The target is an archease domain-containing protein from Planctomycetota, possibly just one domain of it, and the binder is a 65-residue minibinder.

Target sequence: MYELFEHTADLGLRVRAADLDTLFAEAAACLFAAVVEDIGTVEPRTQVTVELAGTDREFLLFDWLRDLLLKSDEDHMVFGRFEVRVRDDGLTGTAWGEPFDPARHMLAHEVKAITYHELKVVRDGDGWLAEVIVDI

Starting binder: SREEERAALIQLLRRLSDRLREIAAEMEEAATNPSYTDRMREAIRQDYGMVLGVYGRTAKKLAAL

Predicted starting complex, target first:
Amino acid sequence: MYELFEHTADLGLRVRAADLDTLFAEAAACLFAAVVEDIGTVEPRTQVTVELAGTDREFLLFDWLRDLLLKSDEDHMVFGRFEVRVRDDGLTGTAWGEPFDPARHMLAHEVKAITYHELKVVRDGDGWLAEVIVDI
Amino acid sequence: SREEERAALIQLLRRLSDRLREIAAEMEEAATNPSYTDRMREAIRQDYGMVLGVYGRTAKKLAAL
């Protein structure tokens, strides 16, 4: 016996900021706000650094978020503070966080993957808009 | 407009083609470089599959215009 069933596992991230550096930092904060119920419970005990190359802003955003998600999953970390410098040829990003602690951190969603669906980084008035869909 | 949509899809296909080429090169490097973990290799394969899927859907949408 077999059957087909409906599967719903999408969450949209949307951020606005005055510049790309803030936009990318806010996108990371948005991602981890989807992972942890209260991102403010994450203490900035450990720093990780991400260096990426690339000129396509949308793929650079994808890589930034995917790298953080991989680091979080592989090292059992959660991140709550972010700084990013976006350049014409890549980015340098820093995230601060700590090992996941079930006594202090309440998981909201299991984010399985960043996707290319609805991925955009566009001018929005005098600032910027980013959107991306993640699988949960 | 339809013409604006067509131009955007063509540009997207070019970007996706370049991206697939980049990921393919990374897959080749990961195959012989012991610094890559199995988790990293899996992530690269998943990325390739996702981009290939977007490419196919984009090409189909363009053909339907």

The target's site combines helical residues (E58, F59, F62, D63, R66, L70, D73, E74), loop residues (D56, T115, Y116) and I114 on a strand, mixing acidic side chains with aromatic rings. Nothing here has been assayed: all structures and effects on binding are model predictions.

Each mutant is built on the incumbent, the best design so far, and compared with it.

## Mutant 1: L16A

Problem: What does L16A do in the binder's first helix?

Solution: The mutant ranks lower. L16 grazes the target's F59, whereas alanine makes no lasting contact, so even this light hydrophobic touch may be useful.

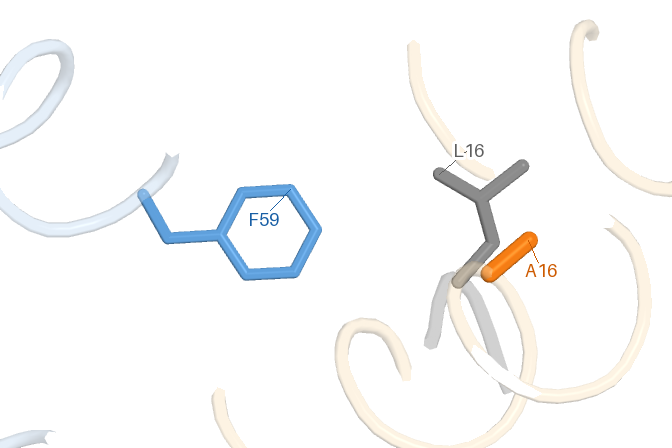
L16A near F59, with the old side chain in gray, the new one in orange and target residues in blue. Throughout, dashed lines are the polar contacts of just the one model drawn; the text goes by what most predictions agree on, which may be fewer bonds.

## Mutant 2: T37Y/V51W

Problem: How does the binder take T37Y/V51W, in its loop and second helix?

Solution: Predicted affinity falls sharply. In the incumbent, T37 brushes the target's E74 and V51 rests against its Y116. The mutant has no reliable pose; either large ring could be crowding the interface.

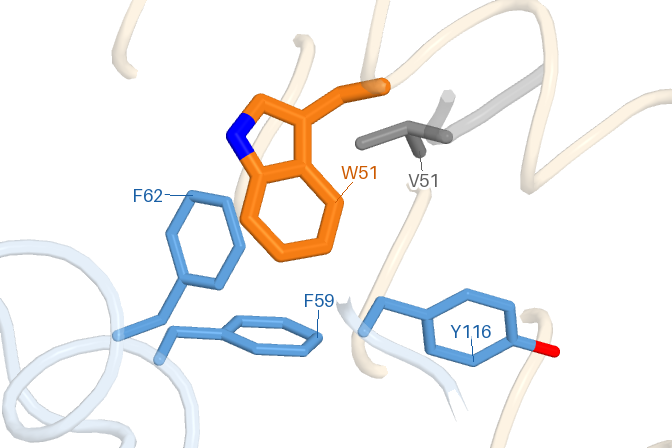
V51W with the target's F59, F62 and Y116.

## Mutant 3: D47Y

Problem: What follows from D47Y, in the second helix?

Solution: It ranks far worse. D47 lies against the target's F62 and Y116, hydrogen-bonds to Y116 and forms a salt bridge with R66, despite the like charge of D63 nearby. With tyrosine, the binder cannot be placed confidently, perhaps because the ring is too large.

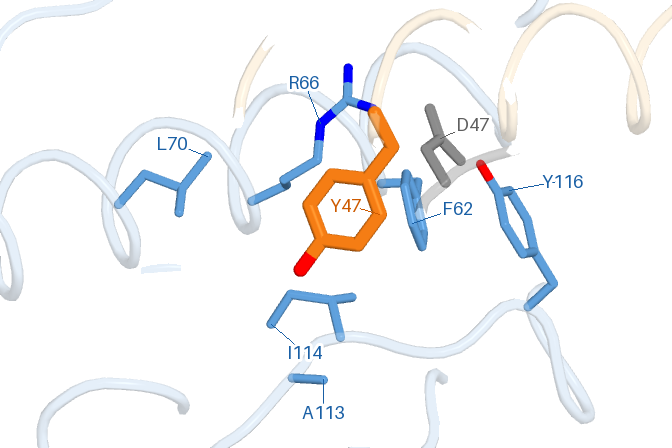
D47Y among target residues including F62, R66 and Y116.

## Mutant 4: R15I/D47S

Problem: How does R15I/D47S, one replacement per helix, compare?

Solution: Predicted affinity decreases steeply. Isoleucine cannot make R15's salt bridges to the target's D56 and E58, and serine may be too short to reach D47's partners. The pose becomes uncertain, and the two effects cannot be separated.

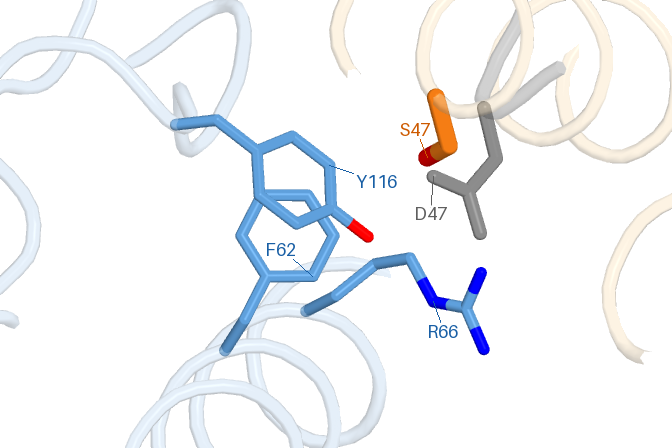
D47S with the target's F62, R66 and Y116.

## Mutant 5: R19W/V54E

Problem: Where does R19W/V54E land?

Solution: It ranks much lower. R19 lies on the target's F59, pairs with D63 and hydrogen-bonds to Y116, though it sits near the positive R66. V54 just reaches Y116. No convincing pose emerges, which could reflect the lost salt bridge, the added acid or both.

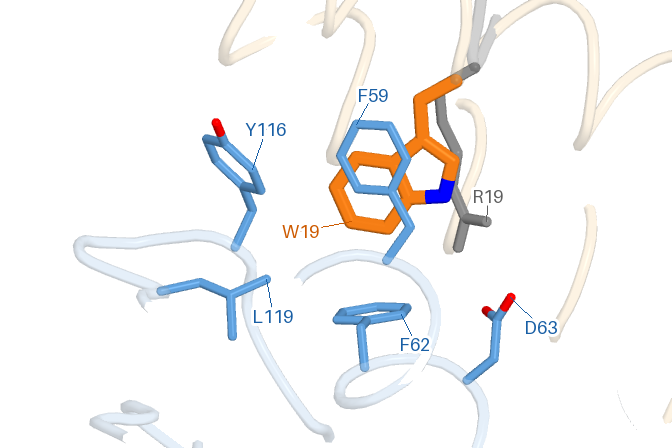
R19W among target residues including F59, D63 and Y116.

## Mutant 6: V54T

Problem: What about V54T alone, in the second helix?

Solution: Predicted affinity falls. Both side chains only skim the target's Y116, so the contacts do not explain the drop. Threonine resembles valine in shape, and its hydroxyl may be less suited to this spot than a methyl.

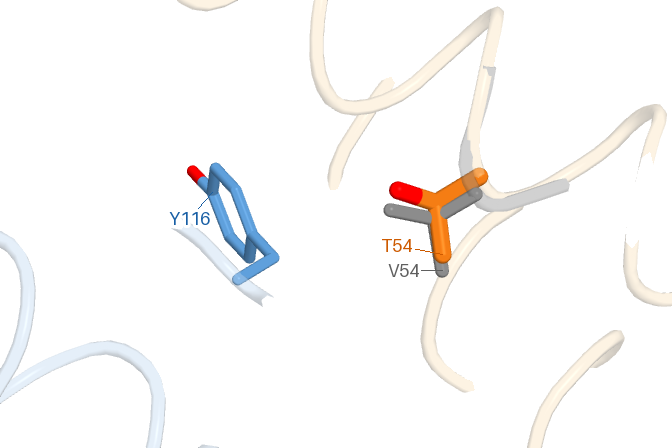
V54T beside the target's Y116.

## Mutant 7: R15F

Problem: What happens with R15F, in the first helix?

Solution: This mutant ranks far lower. Phenylalanine has no charge to offer R15's partners, the target's D56 and E58, which plausibly explains why no dependable pose is found.

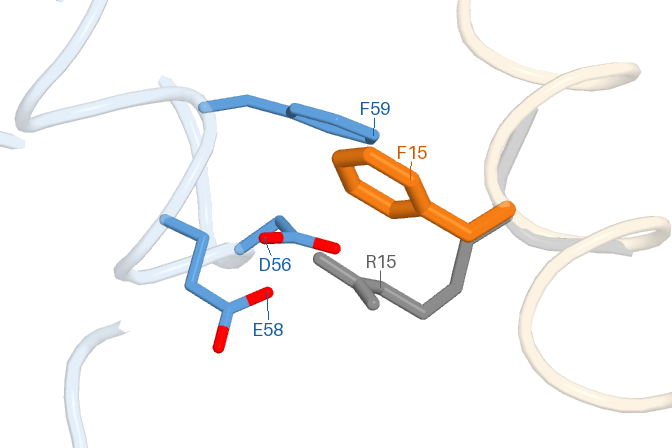
R15F laid onto the earlier design's pose, with the target's D56, E58 and F59.

## Mutant 8: R19H/M50V

Problem: How does R19H/M50V fare?

Solution: Predicted affinity decreases greatly, and the pose is unresolved. Histidine is shorter than R19 and mostly neutral, a poor partner for the target's D63. Valine lacks the reach with which M50 covers the target's F62 and Y116. Either could be responsible.

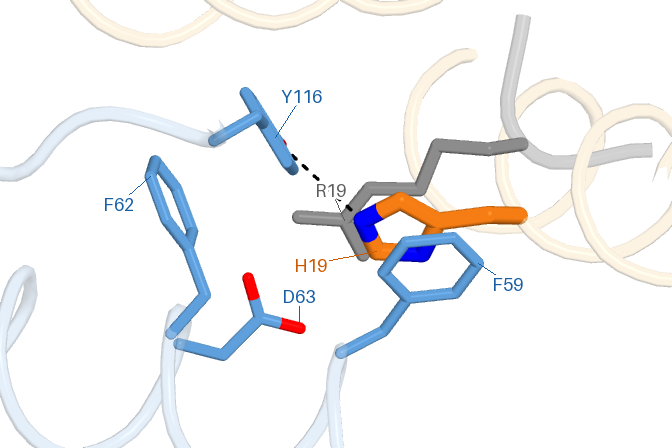
R19H with the target's F59, F62, D63 and Y116.

## Mutant 9: R15A

Problem: What does R15A change?

Solution: The design ranks much worse, with no trustworthy pose. Alanine is too small to crowd anything, yet fares like phenylalanine. That points to the missing salt bridges with the target's D56 and E58 as the shared cause.

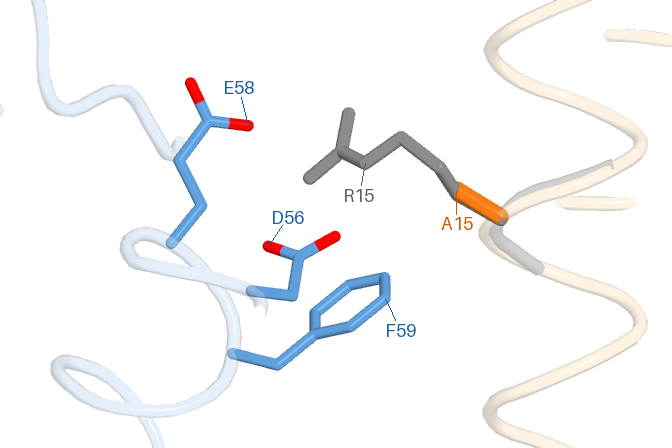
R15A laid onto the earlier design's pose, with the target's D56, E58 and F59.

## Mutant 10: L12Y

Problem: What is the effect of L12Y, in the first helix?

Solution: Predicted affinity rises, and this mutant becomes the incumbent. L12 has no persistent contact with the target, while tyrosine lightly touches its F59 and Y116. The longer side chain may extend the aromatic interface, though the contact is faint.

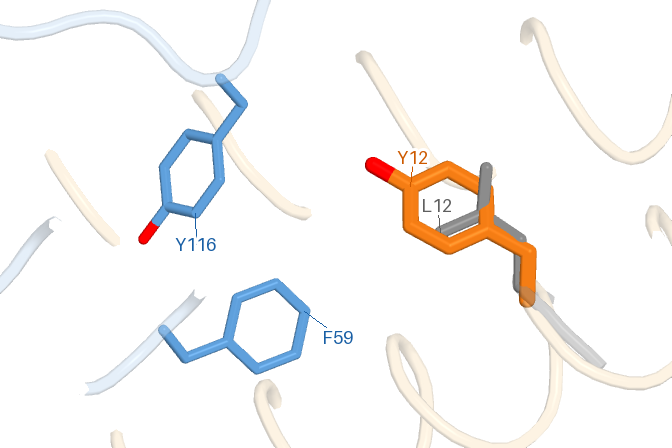
L12Y near the target's F59 and Y116.

## Mutant 11: L16N/R19K

Problem: How does L16N/R19K, both in the first helix, compare?

Solution: It ranks far worse, and its placement is uncertain. Asparagine puts a polar group where L16 grazes the target's F59. Lysine keeps R19's charge but lacks the flat guanidinium group that may help it engage D63 and Y116 together. Neither replacement is isolated.

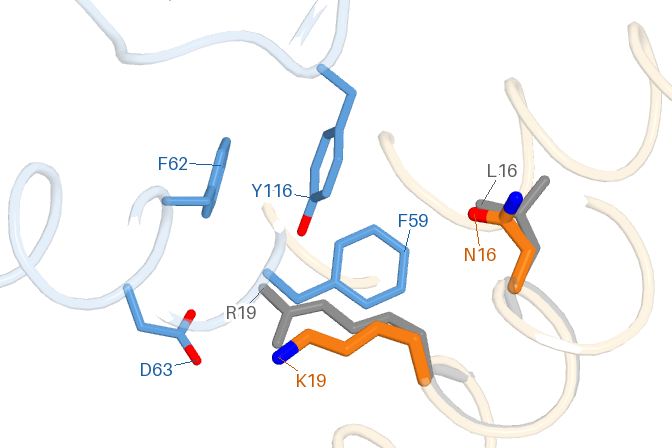
L16N/R19K laid onto the earlier design's pose, with the target's F59, F62, D63 and Y116.

## Mutant 12: V54F

Problem: What comes of V54F?

Solution: Predicted affinity falls a long way. V54 sits against the target's Y116 in the incumbent; phenylalanine keeps that contact and adds H117. The extra contact does not explain the loss, but together with V54T, the result suggests a preference for something small and nonpolar.

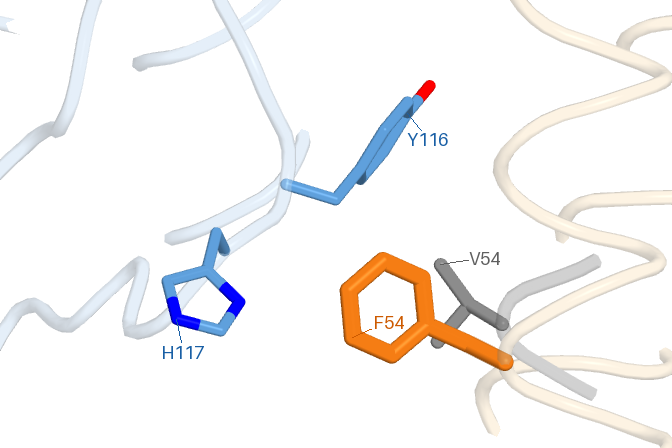
V54F with the target's Y116 and H117.

## Mutant 13: D47N

Problem: How does the binder respond to D47N?

Solution: It ranks higher and takes over as incumbent. Asparagine keeps the hydrogen bond to the target's Y116 but gives up packing there and the R66 salt bridge. It also removes a negative charge near D63, and the binder's R19 is no longer close to R66. Relieving these repulsions may outweigh the losses.

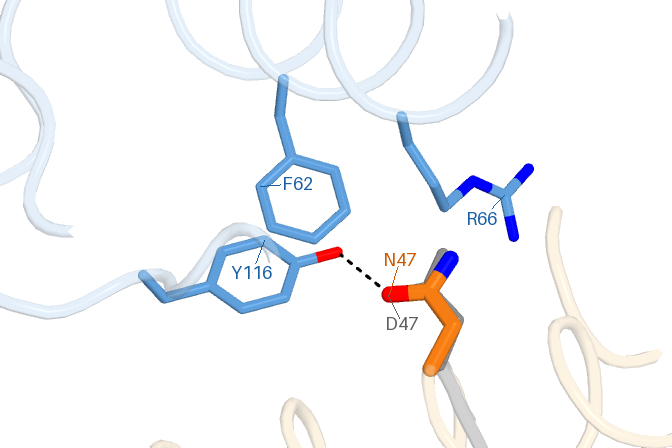
D47N with the target's F62, R66 and Y116.

## Mutant 14: N47Q

Problem: What does one more methylene, N47Q, do?

Solution: Predicted affinity decreases sharply. Where asparagine hydrogen-bonds to the target's Y116, glutamine also bonds to D63 and R66 and lies against F62 and Y116. These richer contacts do not account for the result; as with tyrosine, the side chain may be too long to fit comfortably.

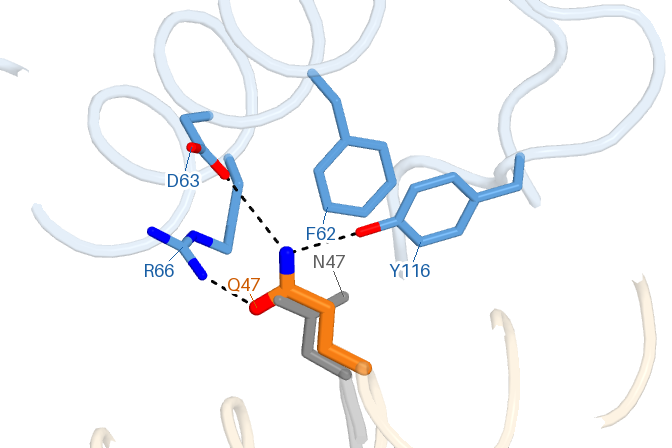
N47Q with the target's F62, D63, R66 and Y116.

## Mutant 15: R21E

Problem: What does the charge reversal R21E do in the first helix?

Solution: Predicted affinity is essentially unchanged, and the incumbent stays. Neither side chain keeps contact with the target, which probably explains the indifference.

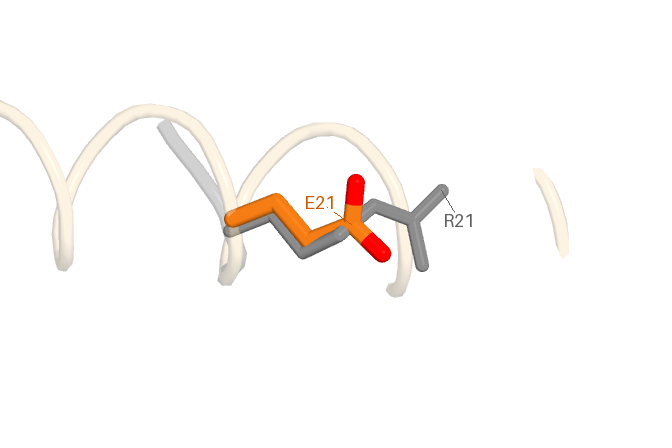
R21E, with no target residue close enough to draw.

## Mutant 16: R19Y/R39K

Problem: Where does R19Y/R39K stand?

Solution: It ranks lower. Y19 lies against the target's F59, D63 and Y116 and hydrogen-bonds to the latter two, while the binder's Y12 and L16 settle onto F59. K39, in the second helix, preserves R39's salt bridge to D73 and contact with E74. Losing R19's salt bridge to D63 is a plausible cause, though R39K may contribute.

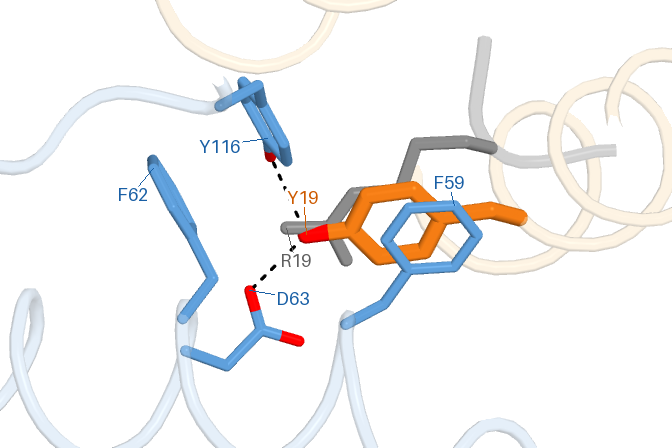
R19Y with the target's F59, F62, D63 and Y116.

## Mutant 17: A24S/R39M

Problem: What is the result of A24S/R39M?

Solution: Predicted affinity increases, making this the new incumbent. Position 24, in the first helix, makes no sustained target contact before or after. Methionine trades R39's salt bridge with D73 for packing across the target's L70, D73 and E74. Reaching the hydrophobic L70 may help, but a contribution from A24S cannot be excluded.

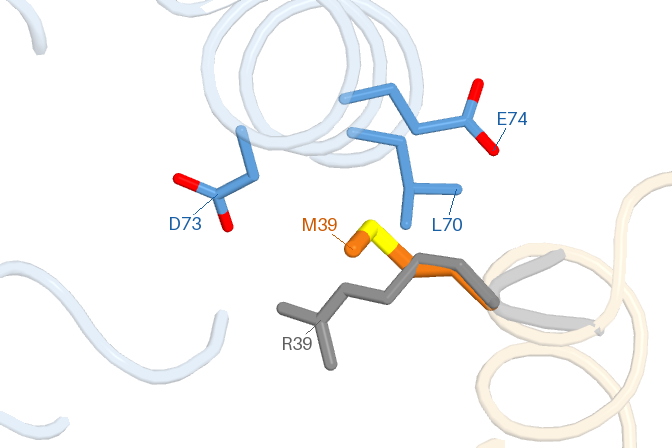
R39M with the target's L70, D73 and E74.

## What this target wants

The best design carries L12Y/A24S/R39M/D47N. It ranks far higher than the start, with a confidently predicted interface.

Final binder: SREEERAALIQYLRRLSDRLREISAEMEEAATNPSYTDMMREAIRQNYGMVLGVYGRTAKKLAAL

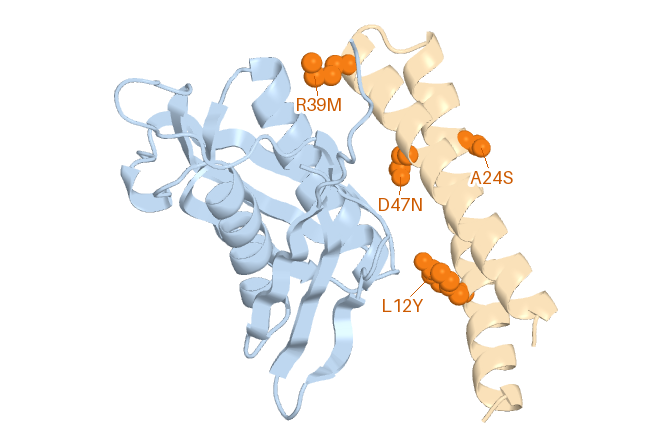
The final complex, with the target in pale blue, the binder in pale orange and side chains that differ from the start as orange spheres.

On the binder's first helix, the predictions favor arginine at 15, facing the target's D56 and E58. They also support R19, which spans F59, D63 and Y116, although it is only ever replaced alongside another residue. L16 is preferred to alanine and Y12 to leucine, even though Y12 has no steady contact in the final model.

On the second helix, M50, V51 and V54 offer nonpolar surfaces to the target's Y116, with M50 also covering F62. Position 47 does best with a short, neutral amide: N47 hydrogen-bonds to Y116 and, in the final model, lies against F62 and R66. The binder's M39 and A43 cover the target's L70, its T37 hydrogen-bonds to E74, and its E26 pairs with R66.

The predictions argue against removing the charge at 15, lengthening the side chain at 47, or placing a polar or bulky residue at 54. Extra contacts alone are no reason to keep a replacement, since N47Q and V54F both add them and rank far lower.